The target is a DUF86 domain-containing protein from Brevundimonas.

Target sequence: MNPTDRADILRLEQISDLLDSFQRDFGGMTRAAFAASPLHQDAATHRLMHIGEKTNHLSDDLKARHPDIPWREMKGFRHIAAHAYERVSPDLVWTTMTGRLGPVRDMVTAELGRDAERAAQDRAGLDPER

Starting minibinder: MSKKEMIVEYIEENLDEIVEIAKKDEEAFNKILRILAFLMFGKSGNEELDKYLEELYESVDAESLREFLKKVLSA

Modelled complex:
Amino acid sequence: MNPTDRADILRLEQISDLLDSFQRDFGGMTRAAFAASPLHQDAATHRLMHIGEKTNHLSDDLKARHPDIPWREMKGFRHIAAHAYERVSPDLVWTTMTGRLGPVRDMVTAELGRDAERAAQDRAGLDPER
Amino acid sequence: MSKKEMIVEYIEENLDEIVEIAKKDEEAFNKILRILAFLMFGKSGNEELDKYLEELYESVDAESLREFLKKVLSA
Repeated sequence: MNPTDRADILRLEQISDLLDSFQRDFGGMTRAAFAASPLHQDAATHRLMHIGEKTNHLSDDLKARHPDIPWREMKGFRHIAAHAYERVSPDLVWTTMTGRLGPVRDMVTAELGRDAERAAQDRAGLDPER
Repeated sequence: MSKKEMIVEYIEENLDEIVEIAKKDEEAFNKILRILAFLMFGKSGNEELDKYLEELYESVDAESLREFLKKVLSA
């Protein structure tokens, strides 16, 4: 496995952990409950910024495999939001959280499954360069 | 180039100006972020803005959308 692929896999694992933490802490939360909780608003904003940073650093080859993910828009959003994320409206944080995480989770699942298949071929003595 | 790509490119080219707006005009800051959210998910977090953006996006060419963003940055 080349260094770029290894770095991608490590970041995908970190993204997966962050997405799981979202489901644990925000699963089942209503929009109204979120709007009433500065604590949840702060946590969601912070975790979205972390997911955004890690997805931004994924390789161009990986991103090219997932053209339906709006990589440039996500980079732009994170860049702007990072300068004043306490000023981001709670309803926009909610919209981003509920609208972004599904497609990102699908991509992570696909890429980690792709890596698991390659690793199984390596154990079987098949050509890993395929 | 698609309408979406032209708008995103314009935002990227003007990030320094957008950051300065964020420091002094919270409404404009959030409007810019809402436009990006709309481009990403079809929703800005504001139902009235979503309706307006859907109509604007459907009915105008990419250059007209860039002119809209220029007005937002100039306000």

All structures and changes in binding described here are computer predictions, not laboratory measurements.

## Variant 1: V8L, L36I

Replacing the binder's V8 with leucine and L36 with isoleucine improves predicted binding. On helix 1, L8 rests against the target's R72 and E73, as valine did. On helix 2, I36 keeps leucine's contact with target F77 and adds E73. Both may fit the nonpolar parts of these side chains more closely, though their contributions cannot be separated. This variant becomes the working design.

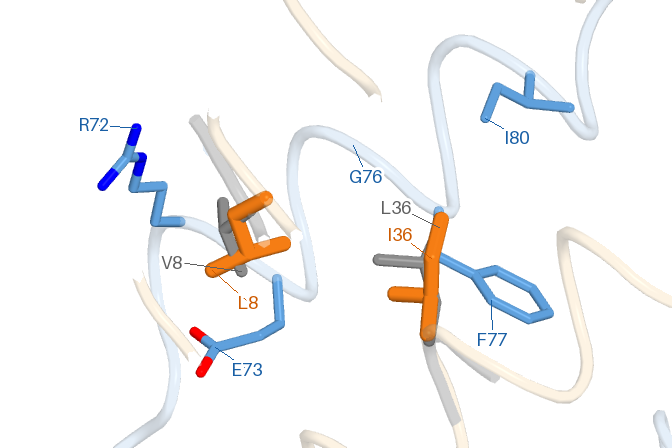
V8L and L36I near target R72, E73 and F77, with old side chains gray, new ones orange and target residues blue. The close-ups each come from a single predicted structure, whose polar contacts are dashed; only those that persist from model to model count as bonds in the text.

## Variant 2: E12N, L15E, N30V, L33R

The E12N, L15E, N30V and L33R variant is predicted to bind far less avidly than the working design. No reliable bound arrangement emerges. Previously, E12 paired with target R72, N30 hydrogen-bonded to R87 and S89, L15 lay against H79 and I80, and L33 sat among F77, I80, A81, V88 and L92. Removing polar partners while putting charges into hydrophobic contacts offers several possible causes.

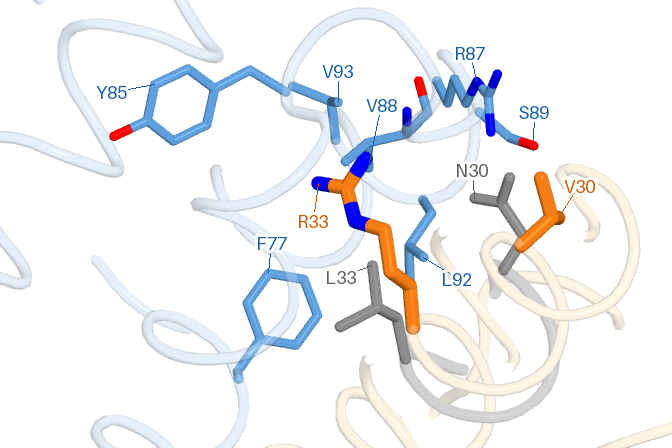
L33R and N30V laid onto the earlier pose, near target F77, V88, S89 and L92.

## Variant 3: K4Y, L15R

With K4Y and L15R, the binder is predicted to hold more loosely. K4 formed a salt bridge with target E73, whereas tyrosine finds no lasting partner. R15 hydrogen-bonds to target H79 but gives up leucine's packing against H79 and I80. The new bond apparently does not repay these losses.

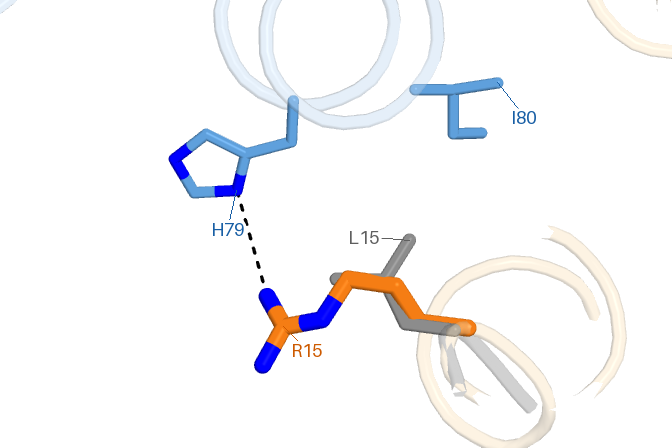
L15R beside target H79 and I80.

## Variant 4: M40L, S44G

For M40L and S44G, the predicted verdict is strongly unfavorable. The complex cannot be placed with confidence. M40 nestled among target P70, E73, M74 and F77, while S44, in a loop, only grazed L92 and T95. Branched leucine may not follow the path of flexible methionine, although glycine could also loosen the loop.

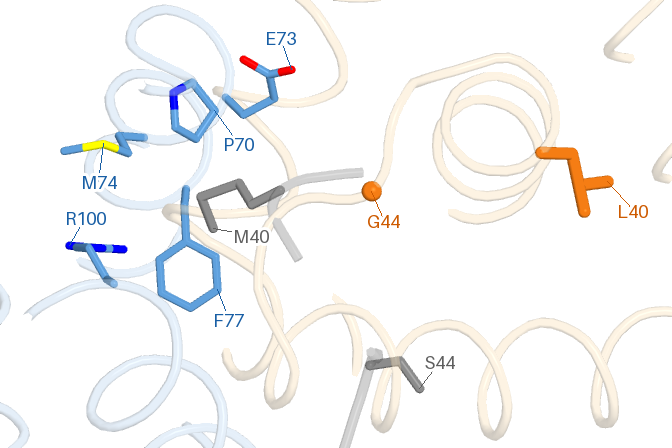
M40L and S44G laid onto the earlier pose, near target P70, E73, M74 and F77.

## Variant 5: K23E, M40R

Predicted affinity following K23E and M40R turns out much lower. Again there is no dependable bound structure. K23, on helix 1, made a hydrogen bond to target R87 through its backbone, which glutamate could in principle preserve. Suspicion therefore leans toward arginine, which brings a charge into methionine's largely nonpolar site.

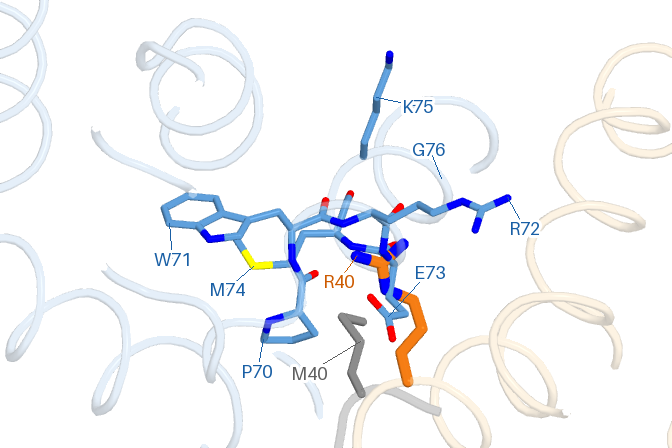
M40R laid onto the earlier pose, near target P70, E73 and M74.

## Variant 6: K24Y, I36W

Carrying K24Y and I36W, the binder falls far short of the working design in predicted binding. Its position on the target becomes uncertain. K24 had no consistent target contact, whereas I36 lay against target E73 and F77. Tryptophan is plausibly too bulky for that space.

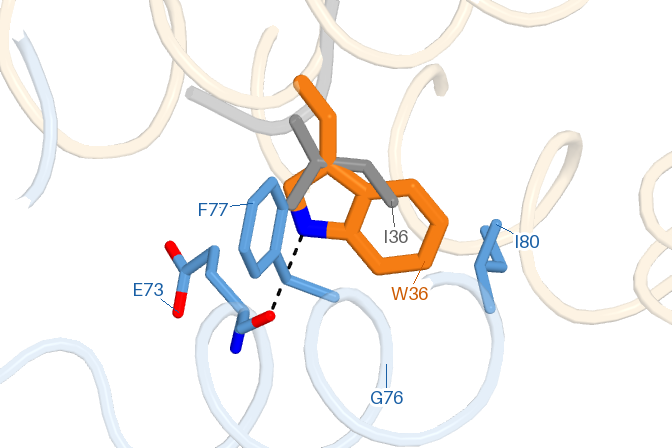
I36W beside target E73, G76, F77 and I80.

## Variant 7: V19S, L33I

The replacements V19S and L33I sharply worsen predicted binding. No convincing complex forms. V19 touched target H83, and serine offers less nonpolar surface. Isoleucine keeps position 33 hydrophobic but branches closer to the backbone, which may spoil the fit between target F77 and L92. Either change could be responsible.

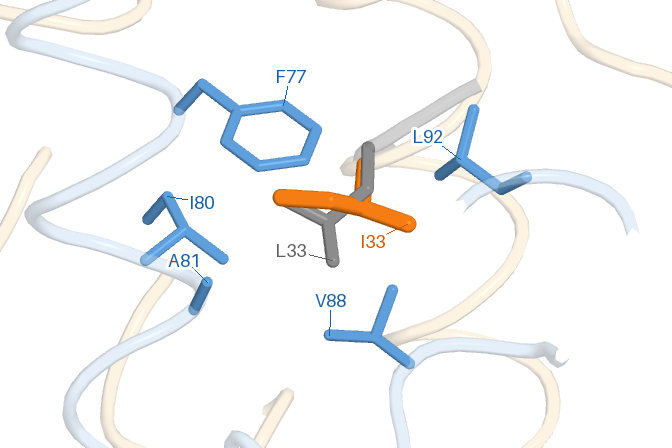
L33I among target F77, I80, A81, V88 and L92.

## Variant 8: K23I, L33Q

The K23I and L33Q variant is expected to bind much less avidly. It too lacks a trustworthy bound arrangement. K23's bond to target R87 used the backbone, but L33 engaged the hydrophobic patch with its side chain, and glutamine's polar amide seems a poor substitute. Every replacement of L33 has accompanied a large predicted loss, though always alongside other changes.

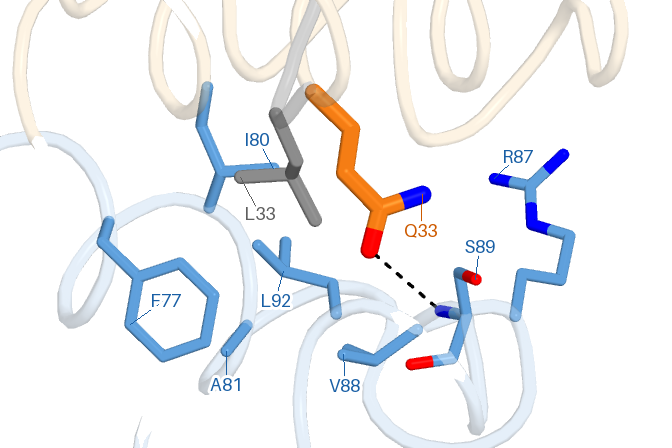
L33Q among target F77, I80, A81, V88 and L92.

## Variant 9: E12D, K23Y

With E12D and K23Y, predicted binding is on par with the working design. The shorter D12 loses the salt bridge and only brushes target R72. Y23 trades the backbone bond to target R87 for packing against A84 and R87 and a hydrogen bond to E86. Elsewhere, binder K4 stops packing against E73, and binder F29 against V88. Gains and losses may cancel, and neither replacement is kept.

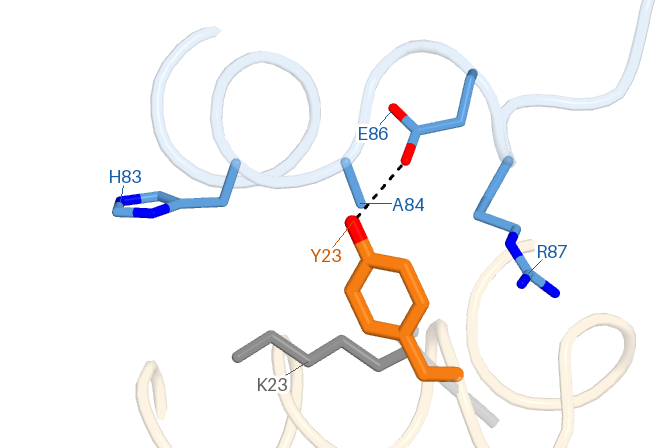
K23Y near target H83, A84, E86 and R87, with the old binder laid onto the new pose.

## Variant 10: L8I, L15I

For L8I and L15I, the predicted verdict is favorable. I8 still meets target R72 and E73, and I15 still meets H79 and I80, so the contacts do not explain the gain. A subtle improvement in shape is possible. Both isoleucines enter the working design.

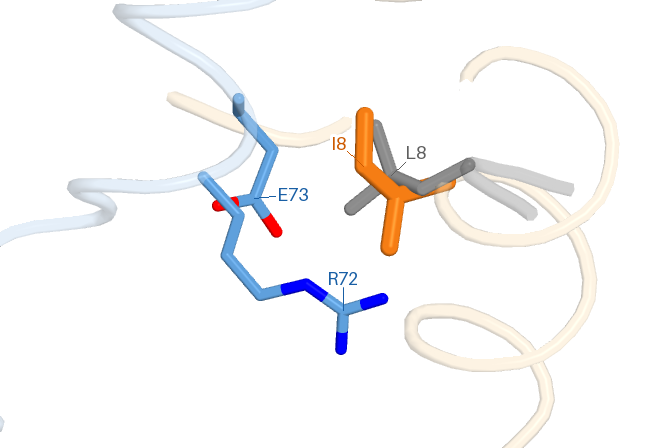
L8I beside target R72 and E73.

## Variant 11: E9N, F29A, A37L, K43Y

Predicted affinity following E9N, F29A, A37L and K43Y turns out higher. E9, A37 and K43 had only marginal contacts. Now N9 hydrogen-bonds to target R72, L37 on helix 2 covers F77, L92, T95 and T96, and Y43 in the loop lies against T95 and R100. Binder V19 also gains contact with I80, L39 with E73, and F41 makes a backbone hydrogen bond to R100.

In exchange, F29's broad contact with target I80, A81, A84, R87 and V88 shrinks to alanine's light touch on A84, and binder K4 and N30 lose some packing. The larger side chains at 37 and 43 may fill underused space and outweigh these losses, but no replacement is tested alone. All four are carried forward.

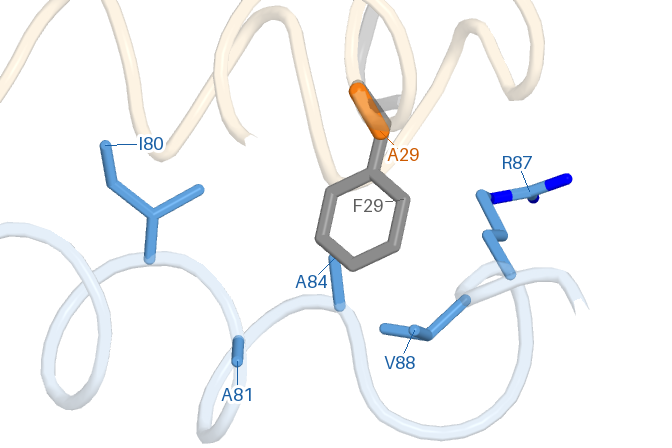
F29A near target I80, A81, A84, R87 and V88.

## Variant 12: I8L, F41G

Carrying I8L and F41G, the binder is predicted to underperform the working design by a wide margin. F41, on helix 2, spread across target T96, G99, R100 and L101, whereas glycine scarcely reaches R100 and loses the backbone bond. The binder shifts, L8 has no stable contact with target R72 or E73, and L39 leaves E73. Removing the ring probably removes an anchor, and glycine may also weaken the helix.

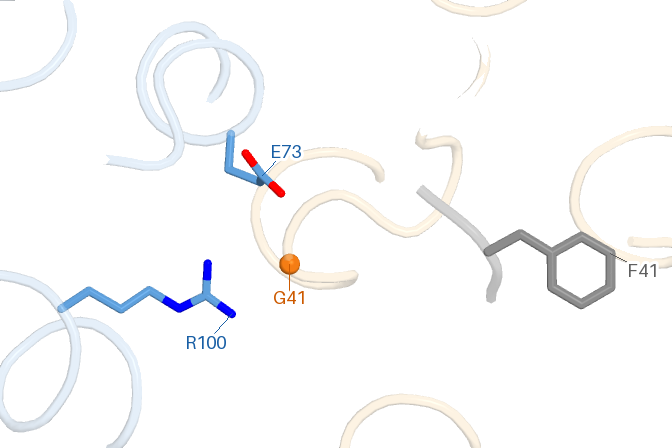
F41G with target E73 and R100, the old binder laid onto the new pose.

## Variant 13: I8L, D25N

After the replacements I8L and D25N, predicted binding holds. L8 retains isoleucine's contacts with target R72 and E73, and loop residue 25 only skims R87 in either form. Binder L39 loses E73, and F41 loses T96 and L101, with little apparent cost. Leucine thus seems tolerable at position 8, which points to F41G as the main cause of the preceding loss. The working design is unchanged.

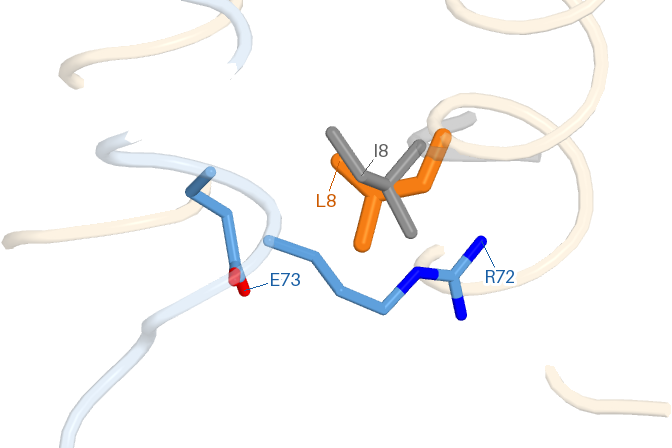
I8L beside target R72 and E73.

## Variant 14: I8L, I36L

The I8L and I36L variant is predicted to bind less avidly. L8 keeps the same target partners, and L36 adds G76 to E73 and F77. Binder K4 gains packing against E73 and M40 against F77, while F41 loses T96. These contacts do not account for the decline. Since I8L was tolerated alongside D25N, position 36 probably prefers the shape of isoleucine.

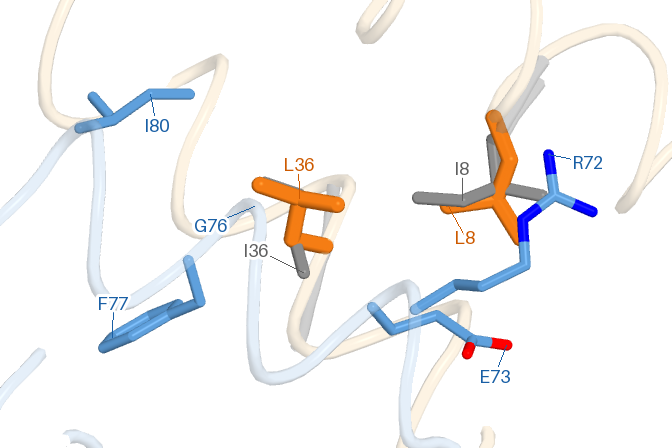
I36L and I8L near target R72, E73, G76 and F77.

## Variant 15: I32L, M40Y

With I32L and M40Y, the binder is predicted to hold far more loosely. No credible bound structure is found. I32, on helix 2, touched target I80, and M40 fitted against P70, E73 and M74. A rigid ring may crowd methionine's site. Leucine, arginine and tyrosine at 40 have all accompanied large predicted losses, each with a second replacement that may share the blame.

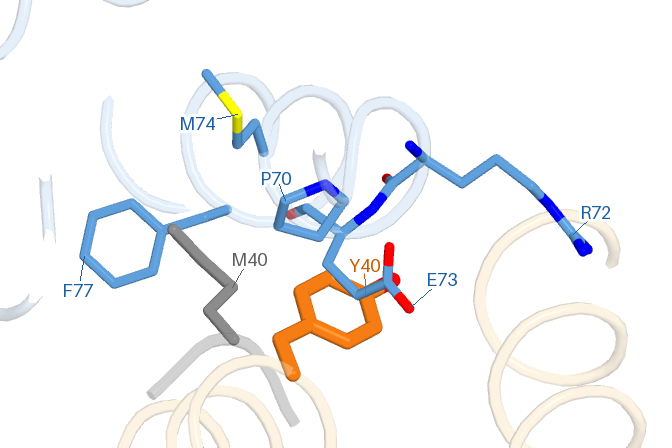
M40Y laid onto the earlier pose, near target P70, E73, M74 and F77.

## Variant 16: I8A, L39I

For I8A and L39I, the predicted verdict is strongly unfavorable. A8 hardly reaches target R72 and E73, and I39 retains only a trace of leucine's contact with E73. Further along, binder L37 loses T96, and F41 loses T96 and G99. Thinner packing around E73 may unsettle the rest of helix 2.

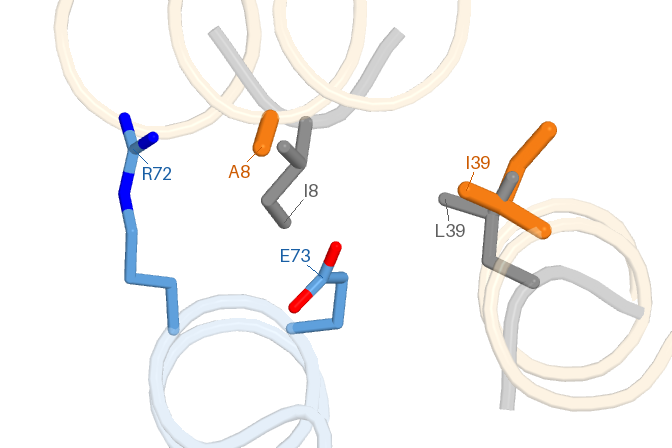
I8A and L39I beside target R72 and E73.

## What the target asks of a binder

The best design is variant 11, predicted to bind far better than the start. It carries V8I, E9N, L15I, F29A, L36I, A37L and K43Y, and its interface is modelled with confidence.

Final sequence: MSKKEMIINYIEENIDEIVEIAKKDEEAANKILRIILFLMFGYSGNEELDKYLEELYESVDAESLREFLKKVLSA

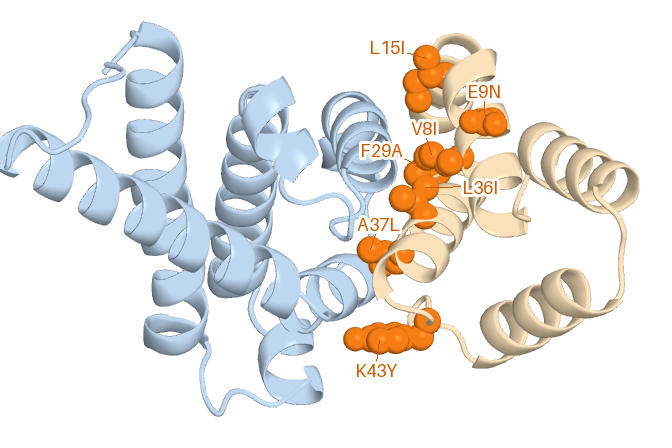
The final complex, with the target pale blue, the binder pale orange and side chains that differ from the start as orange spheres.

The predictions favor a closely fitted hydrophobic face on binder helix 2: L33 against target F77, I80, A81 and L92, I36 against E73 and F77, M40 against P70, E73 and M74, and F41 across T96, G99, R100 and L101. L37 and Y43 extend it over target T95, while position 29 can do without a ring in that setting. On helix 1, they favor isoleucine or leucine at 8 and isoleucine at 15.

Around this face, the favored design pairs binder K4 with target E73, N9 and E12 with R72, N30 with R87 and S89, and R34 with D91. Because replacements came in groups, individual preferences remain inferences. The predictions argue against charged or polar residues at 15, 33 and 40, bulky rings at 36 and 40, and very small residues at 8 and 41. Even a swap between similar hydrophobic side chains deserves caution at 33, 36 and 40.